# A helical minibinder on the surface of PurS

The surface covered by the binder comprised one helix of the target, the loop leading into it, a second loop and parts of neighboring strands. It presented nonpolar side chains among charged and polar groups. The target was PurS from Thermoprotei, a subunit of the purine biosynthesis enzyme phosphoribosylformylglycinamidine synthase.

Target sequence: MIYKVEFLITNKEGIRDPEGETVKKFIVDKVTNKVEDVRAGKYIVVNVNVSNKEDAENIAKLLLEKTRLYNPVIHKVEVRVKETENCHN

The 91-residue minibinder faced this surface with its second and third helices and the loop between them.

Starting sequence: SDESFLEEAMGEIFGFLEEYFKDDEEKMEMIRHLKESVEDNVDKIPEDREIQLMYIEEYMEIFYRYVLADVDEEEAEEVMEEIRRIVEELQ

Here is the predicted structure of the unmutated complex.
Amino acid sequence: MIYKVEFLITNKEGIRDPEGETVKKFIVDKVTNKVEDVRAGKYIVVNVNVSNKEDAENIAKLLLEKTRLYNPVIHKVEVRVKETENCHN
Amino acid sequence: SDESFLEEAMGEIFGFLEEYFKDDEEKMEMIRHLKESVEDNVDKIPEDREIQLMYIEEYMEIFYRYVLADVDEEEAEEVMEEIRRIVEELQ
């Protein structure tokens, strides 16, 4: 079965988000003064071929531990695992 | 007092960008804003070369996407190549 693993990577609290700040100051604020904050990040999707959701979650953990998908000093990561249409079979 | 690799690399990159865009008021404002964000965050970044390179690469993406957004593609690529050369020479 194919599971969709989503990584949402943003800056930790207390770390300035230069991309979000640039978007707010130089793009958004030119249009409206009603936007309080802009946060920018990366959205990475990994489709994994495993037998169940627990195995997909374990692969997600392995990727975060063994690769440099994100900078653990600067970033926080939200992980979601979803079944794809193929998992219905 | 020795500068870290990160401080030295970003200092040279901003020096290049400030000279290159010195007559472009909007780009200079963006460059100064980004420079300030580095100065505020730098003491939170450990002296690990790989982590510092990842941080620099994040700024390189921001330069390309926002500072160079309206620059001709060939010129933008030349600017980015000079930035990469700065980083490579300091490694």

At each step, a script mutated the parent sequence, meaning the best design up to that point. All structures were predicted, and every effect on binding was a computed judgment of the modelled interface rather than a measurement.

## Around the target's second loop and strands

The first step was Gly15Asp/Ile51Val. The binder's Gly15, in helix 1, had no persistent contact with the target, while Ile51, in helix 3, rested against target Val73. The calculation was indifferent to the pair, and the parent sequence was retained. Asp15 found no partner, and Val51 still touched Val73 while making a backbone hydrogen bond to target Asn71. The smaller branched side chain apparently served about as well.

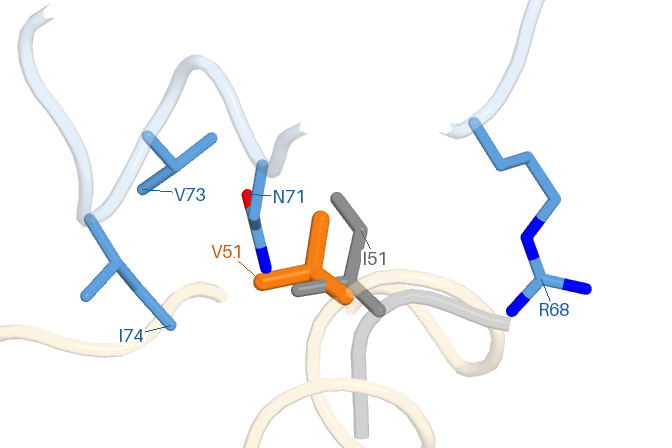
Ile51Val near target Arg68, Asn71, Val73 and Ile74, with the old side chain in gray, the new one in orange and target residues in blue. These views use one predicted model apiece and draw its polar contacts as dashes; a bond that most other predictions lack is treated as absent in the text.

Glu29Ser/Glu58Arg replaced two binder carboxylates. Glu29, in helix 2, had lain against target Phe26, and Glu58, in helix 3, had hydrogen-bonded to target His75. The pair was disfavored by the calculation and discarded. Ser29 still met Phe26, whereas Arg58 exchanged the His75 bond for a salt bridge with target Glu19 and came close to target Lys42. The lost bond and the repulsion from lysine may have outweighed the new bridge, although neither mutation was tested alone.

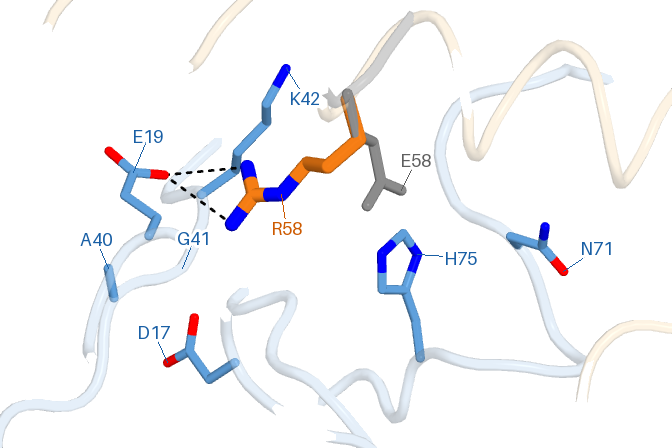
Glu58Arg with nearby target residues, including Glu19, Lys42 and His75.

Glu50Asp shortened a helix 3 side chain that had lain along target Arg68 and formed a salt bridge with it. The mutation was neither favored nor disfavored, and was not kept. Asp50 made no lasting target contact, which suggested that this ion pair contributed little to predicted binding.

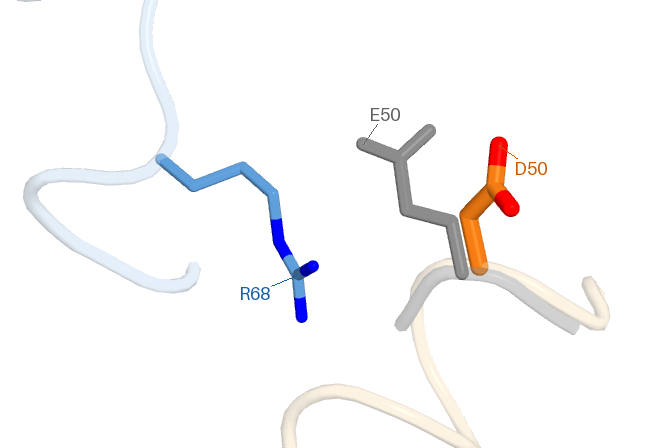
Glu50Asp beside target Arg68.

## The binder's amino terminus and the aromatic contacts

Asp2Asn removed a charge from the binder's amino-terminal loop, where the aspartate had no regular partner on the target. The calculation showed no preference, so the parent sequence stood. Asn2 was equally uninvolved, as expected for a position outside the interface.

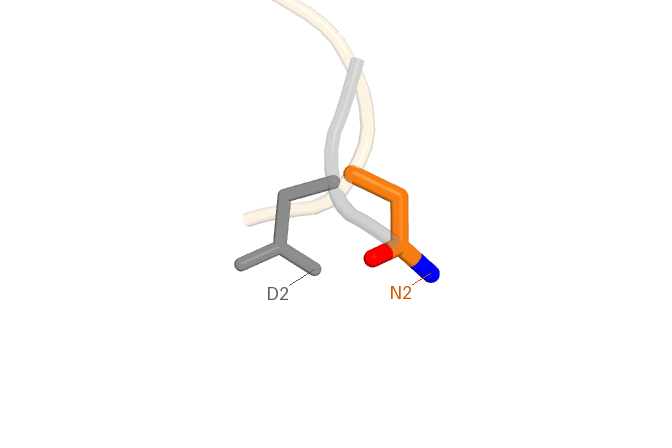
Asp2Asn, with no target residue near enough to be drawn.

In Glu29Asp/Tyr55Trp, the original binder residues had touched target Phe26 from helix 2 and target Ile74 from helix 3, respectively. The calculation disfavored this combination, and it was dropped. Both replacements kept those partners. Elsewhere, binder Ile51 gained a backbone hydrogen bond to target Asn71, and binder His33 lost its bond to target Glu21. The bulkier ring or the shorter acid might have shifted the fit, but the contacts gave no clear explanation.

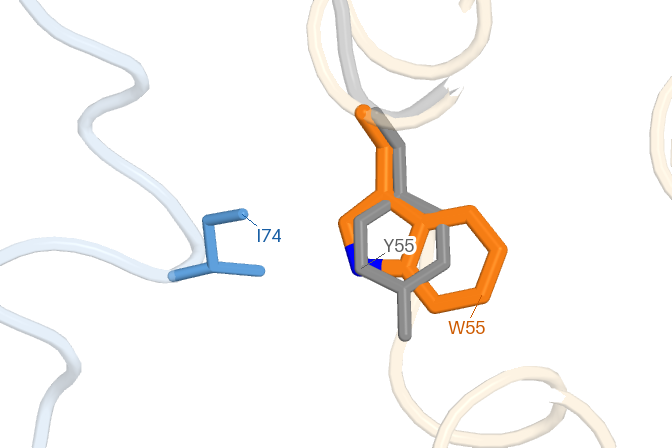
Tyr55Trp beside target Ile74.

## The loop bearing target Arg16

Asn41Glu changed a helix 2 residue that had hydrogen-bonded to the backbone of target Arg16. It was favored by the calculation and entered the parent sequence. Glu41 preserved the bond and also lay against target Ile15 and Arg16. Binder Ser37 and Ile51 gained contacts with target Arg16 and Pro72, respectively, while binder Asp40 drew away from Arg16 and binder Lys44 from Ile15. The longer side chain probably allowed hydrogen bonding and packing together. Its negative charge may also have suited the nearby arginine, though it formed no salt bridge.

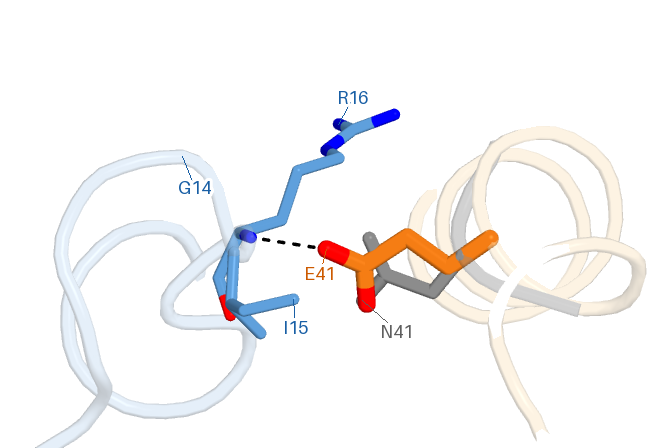
Asn41Glu beside target Gly14, Ile15 and Arg16.

Glu41Leu put a hydrocarbon in place of the glutamate that had engaged target Ile15 and Arg16. This step was disfavored, and glutamate stayed. Leu41 touched only Arg16, without the backbone bond, and binder Ile51 lost contact with target Pro72. Leucine's inability to form a side-chain hydrogen bond was a likely cause.

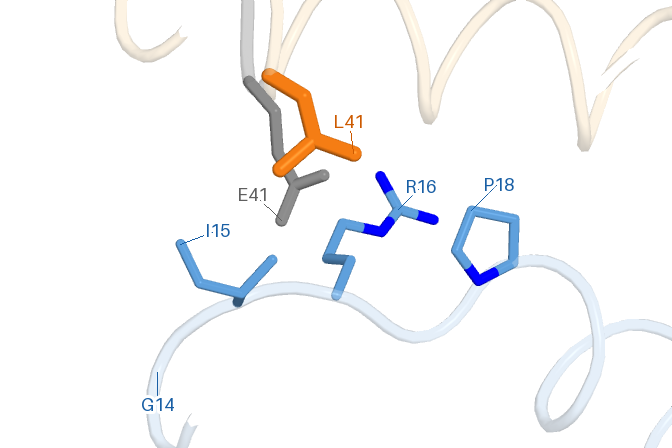
Glu41Leu with target Gly14, Ile15, Arg16 and Pro18.

Glu41Trp exchanged the same glutamate, with its bond to the target backbone, for a large aromatic residue. The calculation disfavored it, leaving the parent sequence intact. Trp41 spread across target Gly14, Ile15 and Arg16, and binder Asp40 returned to Arg16, but the backbone bond and the contact of binder Ile51 with target Pro72 were both missing. Broader coverage of the loop apparently could not replace the polar interaction.

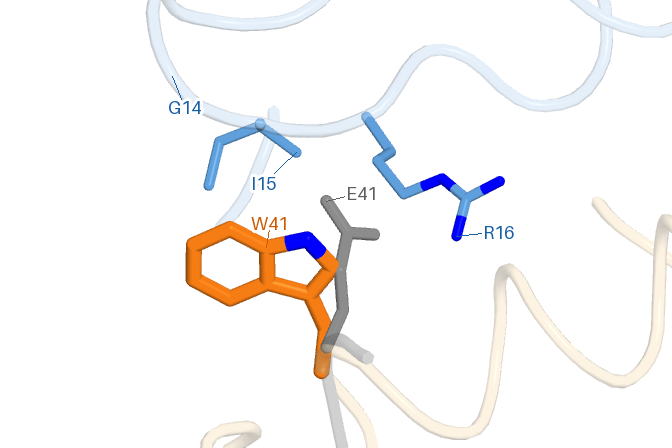
Glu41Trp beside target Gly14, Ile15 and Arg16.

## The patches around target Pro18 and Val73

Ser37Trp/Ile51Ser altered both contacting helices of the binder. Ser37 had touched target Arg16, while Ile51 had covered target Pro72 and Val73 and made a backbone hydrogen bond to target Asn71. The pair was strongly disfavored by the calculation and set aside. The binder could no longer be placed reliably, so no new contacts could be assigned. Crowding by tryptophan and loss of nonpolar surface with serine were both plausible causes.

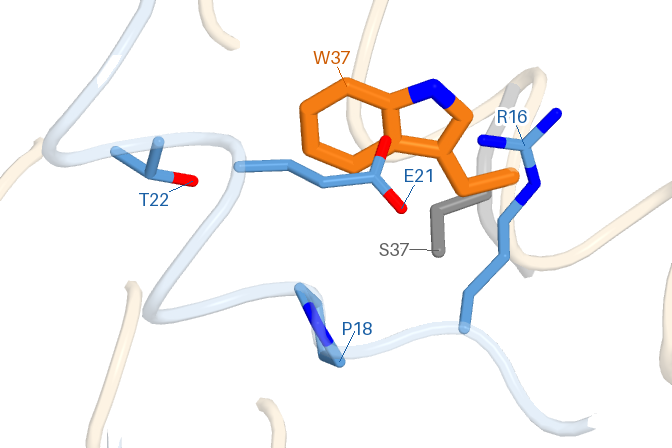
Ser37Trp with target Arg16, Pro18, Glu21 and Thr22.

Next came Leu34Pro/Tyr59Asn. Binder Leu34, in helix 2, had only grazed target Pro18 and Thr22, and Tyr59, in helix 3, had rested on that proline. The calculation strongly disfavored the variant, which was not retained. No dependable model of the complex emerged. Proline, lacking a backbone amide hydrogen, may have disrupted helix 2, and asparagine offered no aromatic face to target Pro18, but these effects could not be separated.

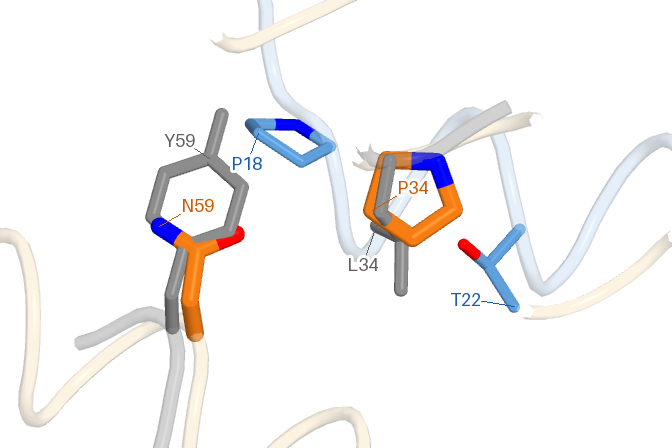
Leu34Pro/Tyr59Asn near target Pro18 and Thr22.

Glu8Arg/Ile45Leu combined a charge reversal in helix 1, at a position with no sustained target contact, with a conservative change in the binder loop that brushed target Val73 and Ile74. The calculation favored the pair, and both mutations were carried forward. Arg8 remained unengaged, and Leu45 met the same residues just as lightly. The contacts neither explained the gain nor showed which mutation produced it.

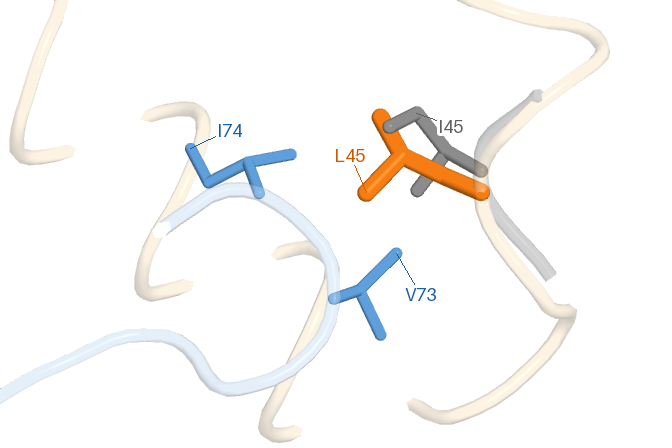
Ile45Leu near target Val73 and Ile74.

Ser37Ile enlarged the small helix 2 residue that lay against target Arg16. Favored by the calculation, it joined the parent sequence. Ile37 reached target Pro18 and Glu21 as well as Arg16, while binder His33 ceased packing against Glu21 but kept its hydrogen bond. A medium-sized nonpolar side chain probably filled space that serine had left open. Tryptophan may have been too large for that space, although its earlier test had included a second mutation.

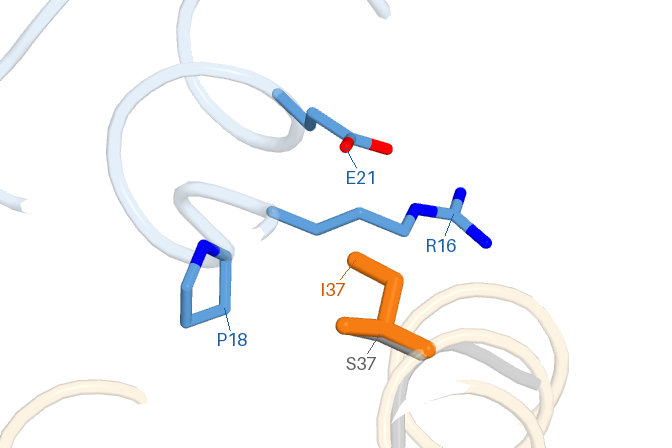
Ser37Ile among target Arg16, Pro18 and Glu21.

## The face of the target helix

Tyr66Asn removed a helix 3 ring that had hydrogen-bonded to target Glu19 and lain across target Glu19, Thr22, Val23 and Ile27. The mutation was disfavored, and tyrosine was kept. Asn66 maintained the bond and touched Thr22 but no longer reached Val23 or Ile27. Binder His33, Leu34 and Leu45 gained contacts, while binder Glu50 lost its packing against target Arg68. Since the hydrogen bond survived, the ring's nonpolar coverage seemed to be what mattered.

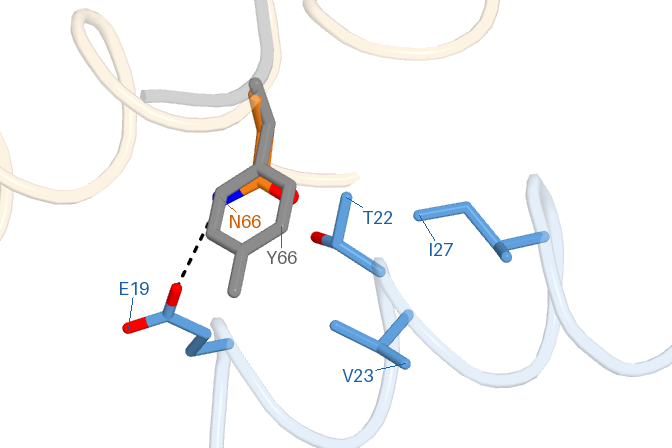
Tyr66Asn with target Glu19, Thr22, Val23 and Ile27.

One helical turn away, Ile62Glu introduced a charge where the binder had pressed against target Pro18 and Glu19. It was strongly disfavored by the calculation and abandoned. Glu62 kept both contacts and added hydrogen bonds to target Thr22 and the Glu19 backbone, while binder His33 switched its bond from target Glu21 to Thr22. The new bonds probably could not repay the cost of stripping water from a carboxylate and placing it beside an acidic target residue.

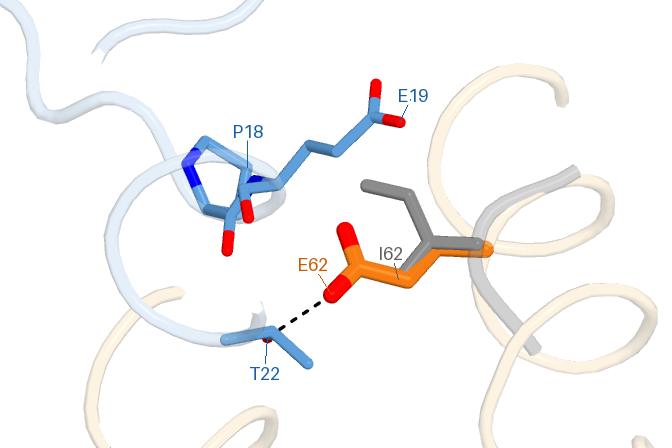
Ile62Glu beside target Pro18, Glu19 and Thr22.

## Polar contacts along binder helix 2

Lys44Ile replaced the residue at the end of helix 2 that had hydrogen-bonded to the backbone of target Gly14. The calculation treated the change as neutral, and lysine remained. Ile44 lost the bond but leaned on target Ile15, and binder Leu45 and Ile51 gained packing against target Val73 and Asn71, respectively. These gains may have roughly balanced the loss.

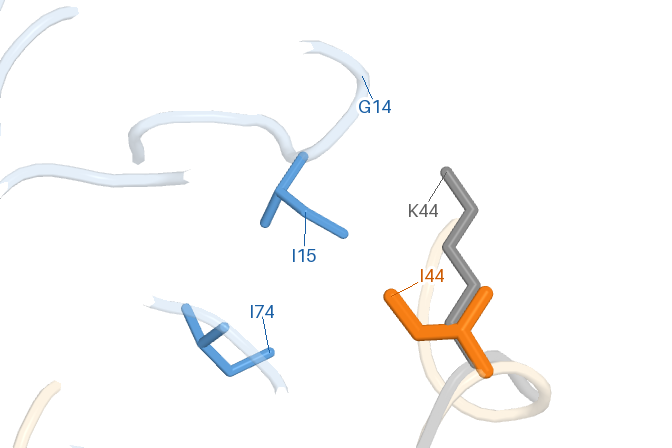
Lys44Ile near target Gly14, Ile15 and Ile74.

His33Asn altered a binder residue that had bonded to target Glu21 and rested against target Lys25 and Phe26. Neither version was preferred by the calculation, so histidine stayed. Asn33 kept the packing without the hydrogen bond, while binder Leu45 and Ile51 settled against target Ile74 and Asn71, respectively. The Glu21 bond thus appeared dispensable in this setting.

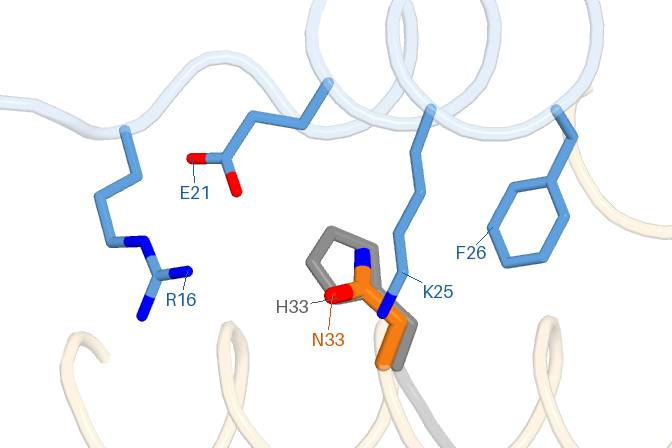
His33Asn with target Arg16, Glu21, Lys25 and Phe26.

## The interface as a whole

The best design overall carried Glu8Arg/Ser37Ile/Asn41Glu/Ile45Leu and was strongly favored by the calculation over the starting sequence. Its interface was predicted with confidence.

Final sequence: SDESFLERAMGEIFGFLEEYFKDDEEKMEMIRHLKEIVEDEVDKLPEDREIQLMYIEEYMEIFYRYVLADVDEEEAEEVMEEIRRIVEELQ

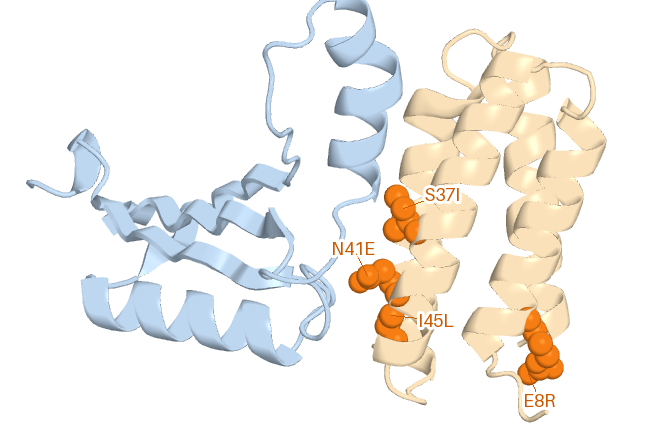
The final complex, with the target in pale blue, the binder in pale orange and the side chains that differ from the start as orange spheres.

The predictions favored a binder that covered the target helix with nonpolar surface: isoleucine at binder positions 37 and 62 around target Pro18, and tyrosine at 66 reaching target Val23 and Ile27. At binder position 41 they favored glutamate, which both packed against target Arg16 and bonded to its backbone. Arg8 and Leu45 were favored as a pair, for reasons that remained unclear.

Evidence from double mutations suggested, less firmly, keeping binder Leu34, Tyr55, Glu58 and Tyr59, with a branched nonpolar residue at 51 over target Val73. The polar contacts of binder His33, Lys44 and Glu50 could each be given up with little predicted effect.

The predictions argued against a carboxylate at binder position 62, a short polar side chain at 66, and leucine or tryptophan at 41. More tentatively, they also weighed against a positive charge near target Lys42, proline within helix 2, and a bulky ring at 37 combined with serine at 51.